# Nanobody substitutions against a YugN-like protein

The target is a YugN-like family protein from Allobacillus, or possibly one domain of it. The site spans several strands and nearby loops, a helix near the N-terminus, and the end of the C-terminal helix with its tail.

Target sequence: MKIENKNFDGTVIHQEPLTHIMEKNGFVLGSQWDYERMTFDYKMNSTLKNVTYYLRVAGEAIEGDVDFKSAVIRLKEPYLGTHYYPHGVEYGEDEEYPQQILDKVDRVVKKLGEDLQKYKENNQ

Starting nanobody (VHH): QVQLVESGGGLVQAGGSLRLSCTASGRSIRRAEMAWFRQAPGKEREFLATVSANWTFPYYMDSVKGRFTISRDKGKNTVYLQMDSLKPEDTAVYYCTALYQGPDPKIYWGQGTQVTVSS

Backbone model:
Amino acid sequence: MKIENKNFDGTVIHQEPLTHIMEKNGFVLGSQWDYERMTFDYKMNSTLKNVTYYLRVAGEAIEGDVDFKSAVIRLKEPYLGTHYYPHGVEYGEDEEYPQQILDKVDRVVKKLGEDLQKYKENNQ
Amino acid sequence: QVQLVESGGGLVQAGGSLRLSCTASGRSIRRAEMAWFRQAPGKEREFLATVSANWTFPYYMDSVKGRFTISRDKGKNTVYLQMDSLKPEDTAVYYCTALYQGPDPKIYWGQGTQVTVSS
């Protein structure tokens, strides 16, 4: 499920301040198997057994190298998904999410979007 | 379109201080994320420090935190790197960068200034 917020898709930011902002907002850096990409995940627990929700923010390096912490990252839209342990992650437009999860996603994305905007904003 | 010129490099004894300058022309740095990098001989470029376009969010790598400080002169379109407690390991060419938002974002690099720290 794509989460629309104008402060994400196409935003460019240096890797290190990006990581700081994401971690401050409760996101965890995913695997760095690729020198060109970064993925940050916000995990949300469920009252349902073996079900976990996650909010993902991904980006691609447009310059530099993620492994050497020198990258400039272009962000993509946030994405909400469900992890069904042990069966894996389900993606789709038909996935249903509890209202409590949707409300939390809205709060998290709004706060993170505001932090990104403040970081890149030239004071008017 | 944007030109960055670093200055203030030179030879200094270990424990000493230097202040690097980076002056921009062609565009205001008011709307740029500014950063400093360095490159020692035979090594990859190393990110050191950055500051957001609104100058609210300075970030420093652990190797320089507490020793290096980013600042600016609003009237001169210039960013500074104050370097204190210098070590021989800080010997490198130092570069500043400017990063702007937009539909075709681009990072601009200065030519670099040499810093040599003697033991």

Residues are numbered sequentially along each chain, without an antibody scheme. All structures and binding outcomes here are computational estimates, and none has been measured.

In the starting model, the binder's CDR2 lies against target Glu16, Pro17, His20, Lys118 and Tyr119, while CDR1 reaches His14 and Tyr119. CDR3 covers the target's strands around Val12, Ile13 and Val72, and the framework adds contacts, including those with His14, Glu16 and Phe68. Each variant is built on and compared with the current lead, initially this design.

## S52I

Binder Ser52, in CDR2, rests against target Tyr119. With isoleucine in its place, the variant ranks far worse and yields no reliable model of the complex. A nonpolar side chain that branches next to the backbone may fit poorly here.

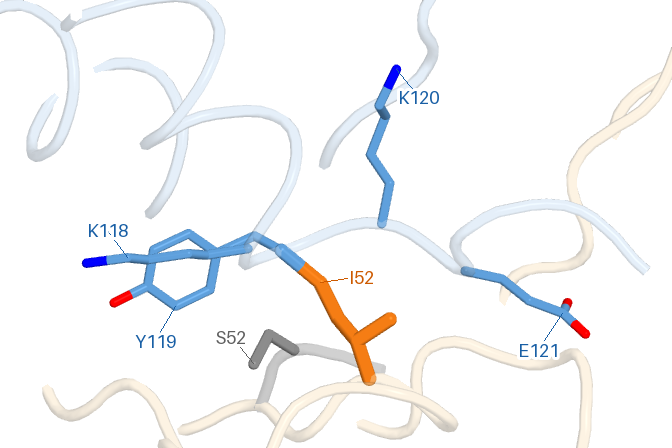
S52I beside target Tyr119 and Lys120, with the old side chain gray, the new one orange and target residues blue. Here and below, any dashes link polar atoms that lie close in one sampled model; the text counts only contacts that most of the models share.

## E33D and N54D

Aspartate replaces binder Glu33, which touches target His14 and hydrogen-bonds to Tyr119, and binder Asn54, which bonds to the target's Lys118 backbone and touches Glu121. Computed binding goes down sharply, and the binder's placement becomes uncertain. Shorter reach at position 33 or a negative charge near Glu121 could be responsible.

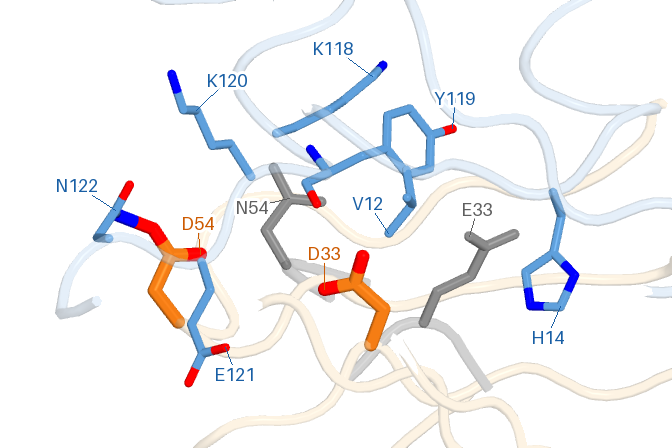
E33D and N54D with target His14, Lys118, Tyr119 and Glu121.

## S52A and Q101R

Binder Ser52, next to target Tyr119, loses its hydroxyl. Arginine replaces CDR3's Gln101, which hydrogen-bonds to the target's Val12 backbone and lies against Lys120. Predicted binding is greatly reduced, with no dependable structure to inspect. Arginine might be repelled by Lys120, but its effect cannot be separated from alanine's.

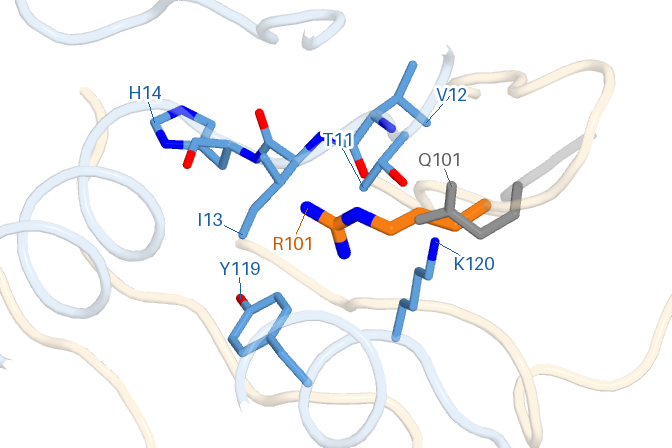
Q101R laid onto the earlier design's pose, near target Val12 and Lys120.

## E33F and P105V

Phenylalanine replaces binder Glu33, the partner of target His14 and Tyr119, and valine replaces binder Pro105, which sits on target Val12. The pair ranks far worse and cannot be placed with confidence. Lost hydrogen bonding or a looser CDR3 could each contribute.

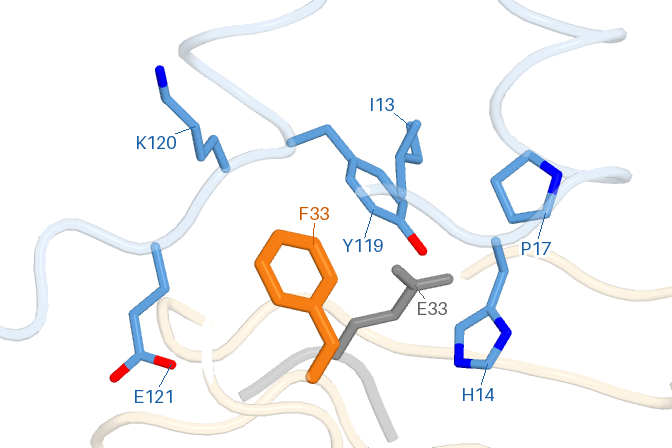
E33F among target His14, Pro17 and Tyr119.

## L99Y

Binder Leu99 nestles against target Val12, Ile13 and Val72. Changing it to tyrosine sends computed binding down steeply and leaves the complex unresolved. This hydrophobic patch probably lacks room for a rigid ring with a polar tip.

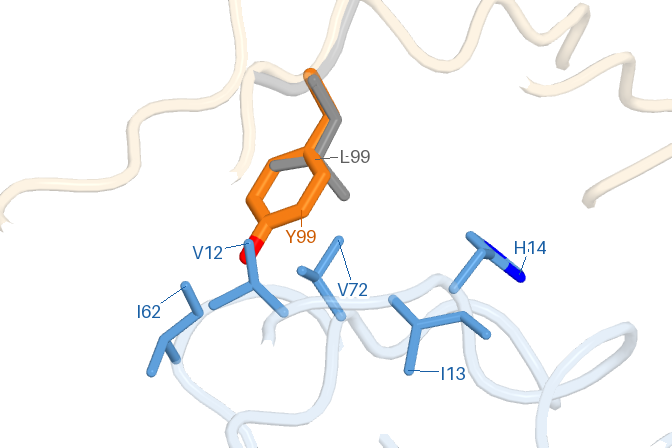
L99Y superposed on the earlier design's pose, with target Val12, Ile13 and Val72.

## A53P

Proline replaces binder Ala53, whose backbone hydrogen-bonds to that of target Tyr119. The variant ranks better and becomes the current lead.

Pro53 gives up that bond but contacts target Lys120 and Asn122, and binder Asn54 also gains contact with Asn122. Proline has no amide hydrogen to donate, and its ring restricts the backbone. It may hold CDR2 in a shape that suits the end of the target helix, outweighing the lost bond.

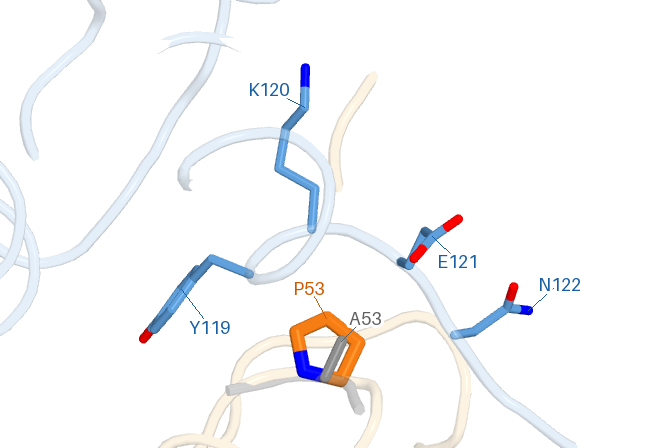
A53P beside target Tyr119, Lys120 and Asn122.

## Q101V and P103Q

Valine replaces binder Gln101, which bonds to the target's Val12 backbone and touches Lys120. Glutamine replaces binder Pro103, which only grazes target Arg74. Predicted binding is much reduced, and no convincing arrangement emerges. Valine cannot form a side-chain hydrogen bond, though removing proline may also unsettle the loop.

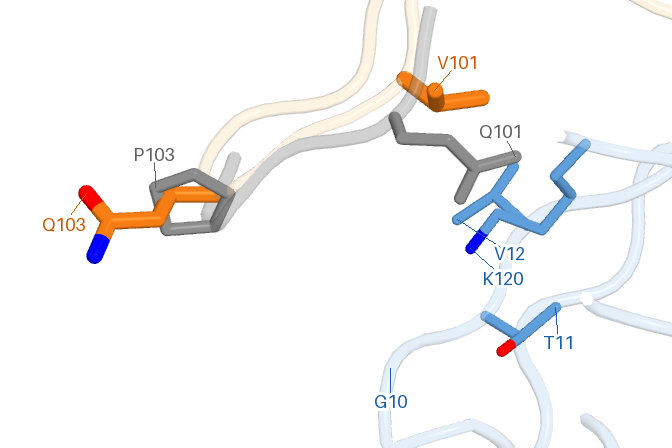
Q101V and P103Q near target Thr11, Val12 and Lys120.

## N54T and Y59K

In the current lead, binder Asn54 hydrogen-bonds with target Lys118, Glu121 and Asn123, while binder Tyr59 bonds to target Glu16 and leans on Pro17 and His20. With threonine and lysine in their respective places, the variant ranks far worse. Its contacts cannot be assigned reliably. Losing the aromatic ring against the helix is one plausible cost, and branching at position 54 is another.

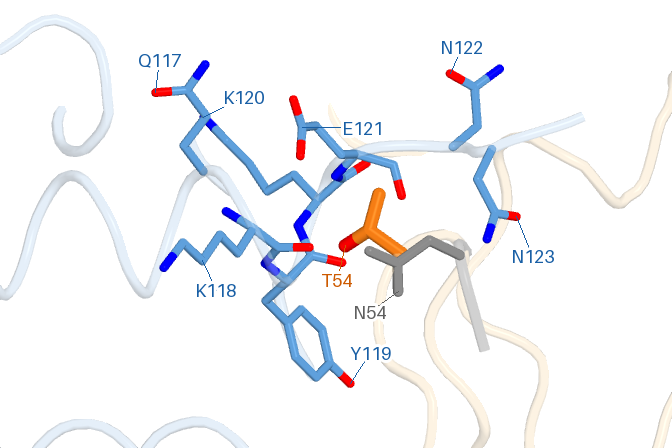
N54T laid onto the earlier design's pose, with target Lys118, Glu121 and Asn123.

## T97Y

Binder Thr97, at the base of CDR3, makes only marginal contact with target His14. Computed binding goes far down with tyrosine here, and the model gives no clear binding mode. The large ring may crowd the binder residues already around His14.

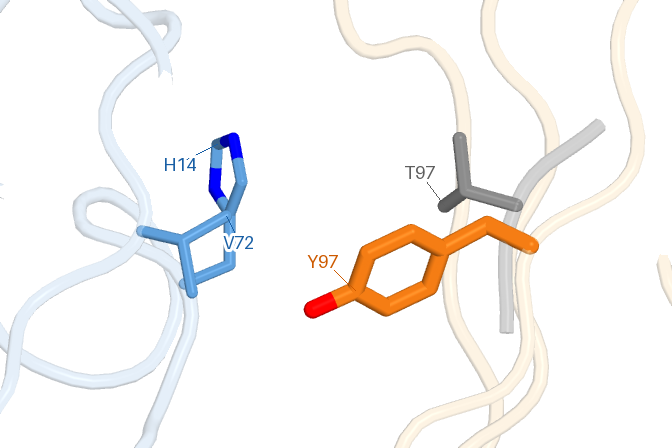
T97Y with target His14 and Val72.

## L99K

Lysine replaces binder Leu99, which in the current lead touches target His14 as well as Val12, Ile13 and Val72. This variant ranks far worse, without a trustworthy docked model. Burying a charge against a largely nonpolar surface is the likely penalty.

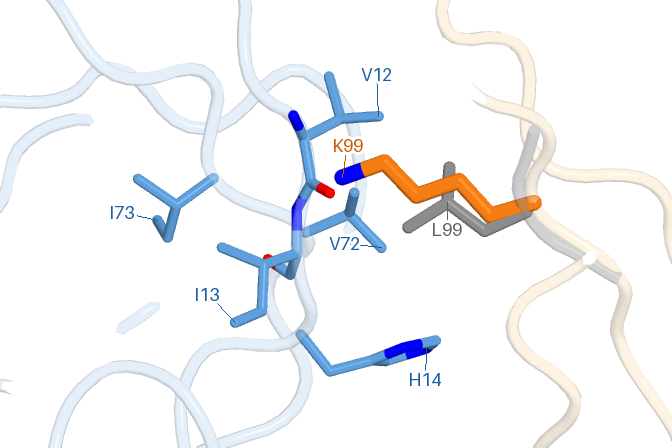
L99K overlaid on the earlier design's pose, near target Val12, His14 and Val72.

## L99D

The same binder leucine, on target Val12, Ile13, His14 and Val72, becomes aspartate. Predicted binding is severely reduced, and the interface is poorly defined. Since both charges fare badly, the patch seems to need nonpolar cover.

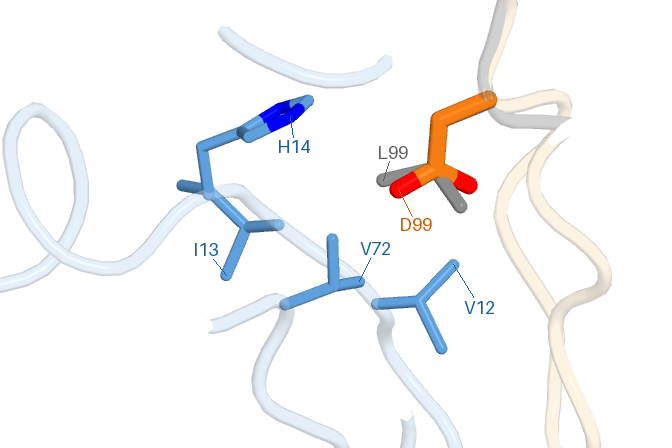
L99D placed in the earlier design's pose, beside target Val12, Ile13 and Val72.

## L99M

Methionine takes the place of binder Leu99 against target Val12, Ile13, His14 and Val72. The variant ranks worse, so leucine stays.

Met99 keeps the aliphatic contacts but loses His14. Elsewhere, binder Arg30 gains a backbone hydrogen bond to target Asn122, and binder Ile107 reaches target Val72. Hydrophobicity probably preserves the binding mode, while leucine's branched, less flexible shape appears to fit better.

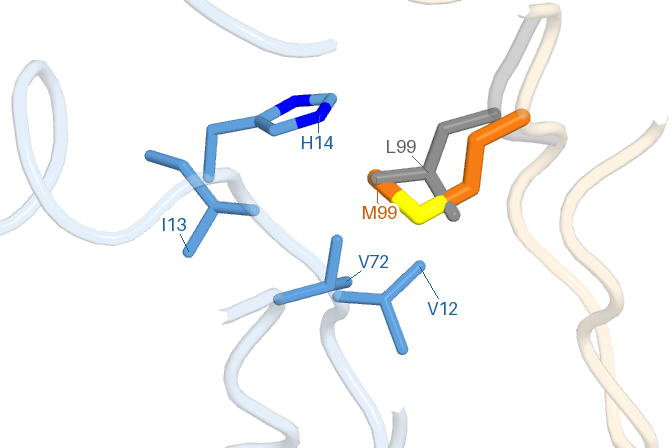
L99M with target Val12, Ile13, His14 and Val72.

## Y59I and Y100Q

Isoleucine replaces binder Tyr59, which bonds to target Glu16 and contacts Pro17 and His20. Glutamine replaces binder Tyr100, which just brushes target Val12. Computed binding drops a long way, leaving no credible complex. Both variants lacking Tyr59 fare badly, which suggests that its ring and hydroxyl matter, but each carries a second substitution.

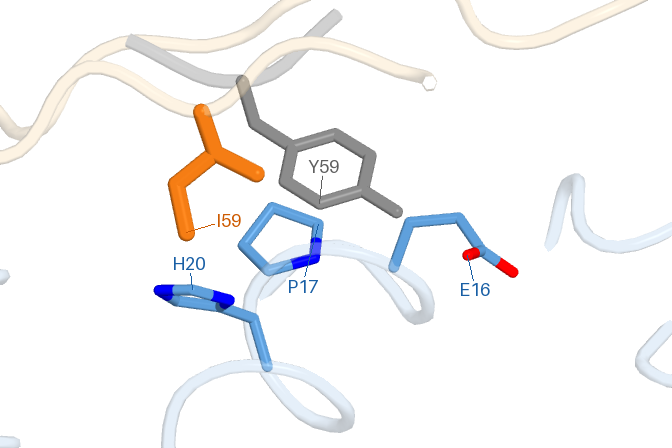
Y59I facing target Glu16, Pro17 and His20.

## R30Y

Binder Arg30, in CDR1, skims target Asn122 and Gln124. With tyrosine there, predicted binding is essentially unchanged, and the current lead keeps arginine. Tyr30 lies against Asn122 and makes a backbone hydrogen bond to it, while binder Ile107 gains target Val72. Contacts with the tail may count for little at this edge of the interface.

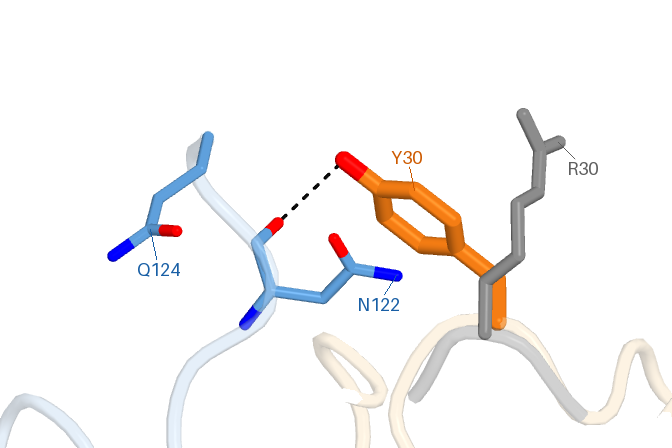
R30Y beside target Asn122 and Gln124.

## R30G and N54H

Glycine replaces binder Arg30, in light contact with the target's tail. Histidine replaces binder Asn54, which bonds with target Lys118, Glu121 and Asn123. The combination ranks worse and is dropped.

Gly30 scarcely reaches target Asn122, and His54 rests on Asn123 without the former hydrogen bonds. Binder Ser52 gains a bond to the target's Tyr119 backbone. Trading hydrogen bonds for bulk at position 54 may explain the decline, although glycine could also loosen CDR1.

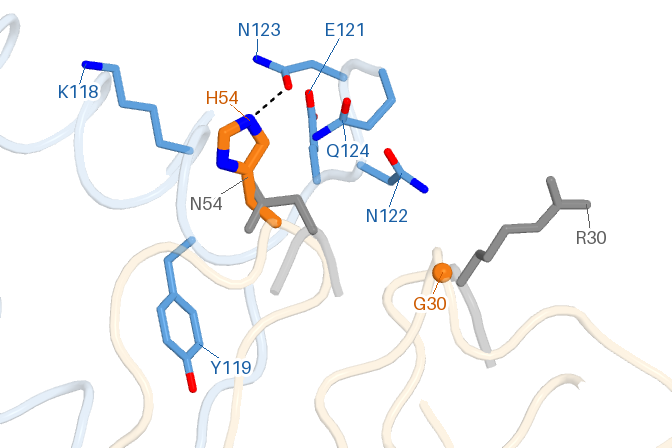
N54H and R30G with target Tyr119, Glu121, Asn122 and Asn123.

## N54G

Glycine removes the side chain of binder Asn54, a residue that engages the target's Lys118 backbone and the tail from Glu121 to Asn123. Computed binding goes up, making this the current lead, with A53P retained.

The old contacts give way to a backbone-to-backbone hydrogen bond between Gly54 and target Tyr119. Binder Ser52 also bonds to the Tyr119 backbone, while binder Leu99 loses target His14. Glycine's small size and backbone freedom may let CDR2 settle against the helix end in a way that larger residues cannot.

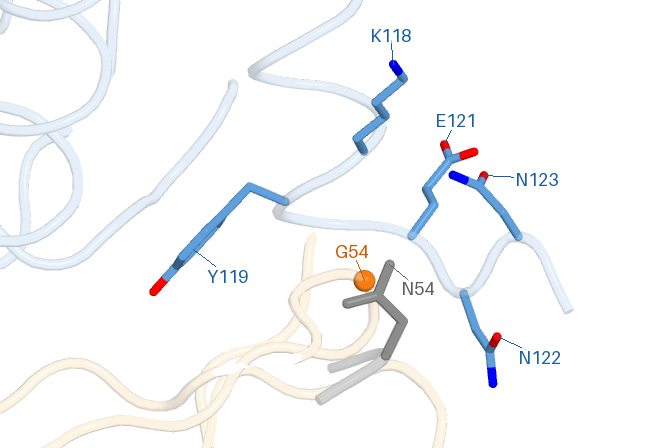
N54G near target Lys118, Tyr119 and Glu121.

## R31N and S52N

Asparagine replaces both binder Arg31, which has no consistent target contact, and binder Ser52, which touches target Tyr119 and bonds to its backbone. Predicted binding is improved, and both substitutions join the current lead.

Asn52 keeps serine's interactions, Asn31 lightly touches target Asn122, and binder Pro105 gains target Ile62. Unlike isoleucine, asparagine preserves side-chain hydrogen bonding at position 52. These small contact changes do not clearly explain the gain, and neither substitution can take sole credit.

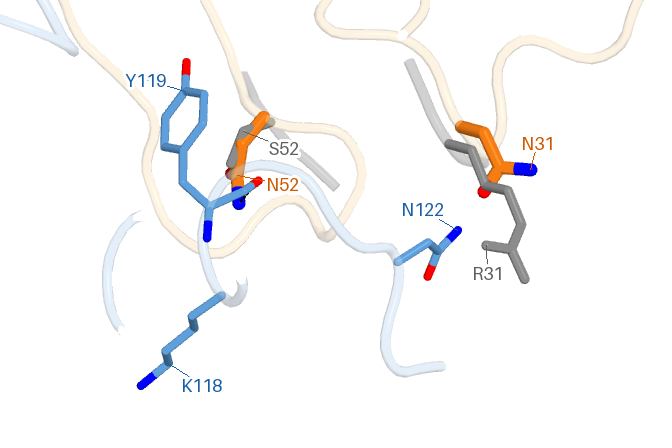
S52N and R31N with target Lys118, Tyr119 and Asn122.

## E33F

Binder Glu33 now hydrogen-bonds to target Tyr119 and to both the side chain and backbone of target His14. With phenylalanine here, the variant ranks about the same, so glutamate is retained.

Phe33 loses those bonds and lies against target Tyr119 and Lys120. Binder Thr50 gains a bond to target His14, binder Phe47 and Pro53 reach target Pro17 and Asn122 respectively, and binder Leu99 loses target Ile13. The new contacts may offset the losses. The earlier result for E33F with P105V could therefore reflect P105V or the different background.

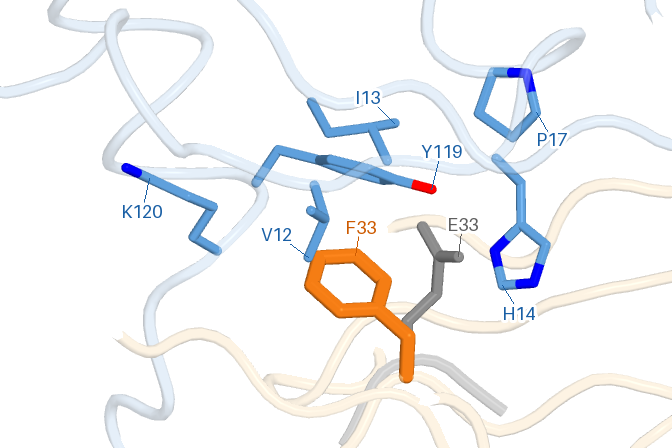
E33F beside target His14, Tyr119 and Lys120.

## The resulting design

The best design carries R31N, S52N, A53P and N54G. It ranks far better than the start, and its interface is predicted with confidence.

Final sequence: QVQLVESGGGLVQAGGSLRLSCTASGRSIRNAEMAWFRQAPGKEREFLATVNPGWTFPYYMDSVKGRFTISRDKGKNTVYLQMDSLKPEDTAVYYCTALYQGPDPKIYWGQGTQVTVSS

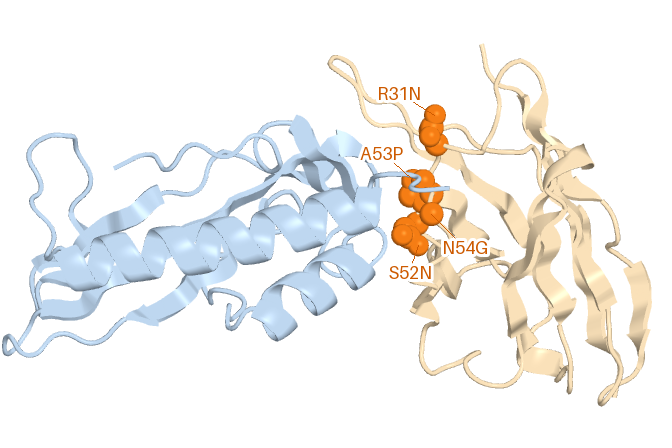
The whole final complex, with the target pale blue, the binder pale orange and side chains that differ from the start as orange spheres.

## What this target wants from a binder

The predictions favor a CDR2 fitted to the helix end at target Tyr119 and Lys120, and every improvement includes a change at binder positions 52 to 54. Proline at 53 and then glycine at 54 each help as single substitutions. Position 52 appears to suit a compact hydrogen-bonding side chain, although asparagine's gain is seen only alongside R31N.

On the target's Val12, Ile13 and Val72 patch, leucine is preferred at binder position 99 over every alternative tried. The models also support keeping binder Tyr59 against target Glu16 and Pro17, and binder Gln101 and Pro105 against target Val12, though that evidence comes from paired substitutions. Binder Phe37, Phe47 and Phe57 supply further aromatic contacts whose importance is untested. There is some latitude at binder position 30, which accepts arginine or tyrosine, and at 33, where glutamate and phenylalanine rank alike in the final background.

The predictions argue most clearly against a charge or tyrosine at binder position 99, tyrosine at 97 and isoleucine at 52.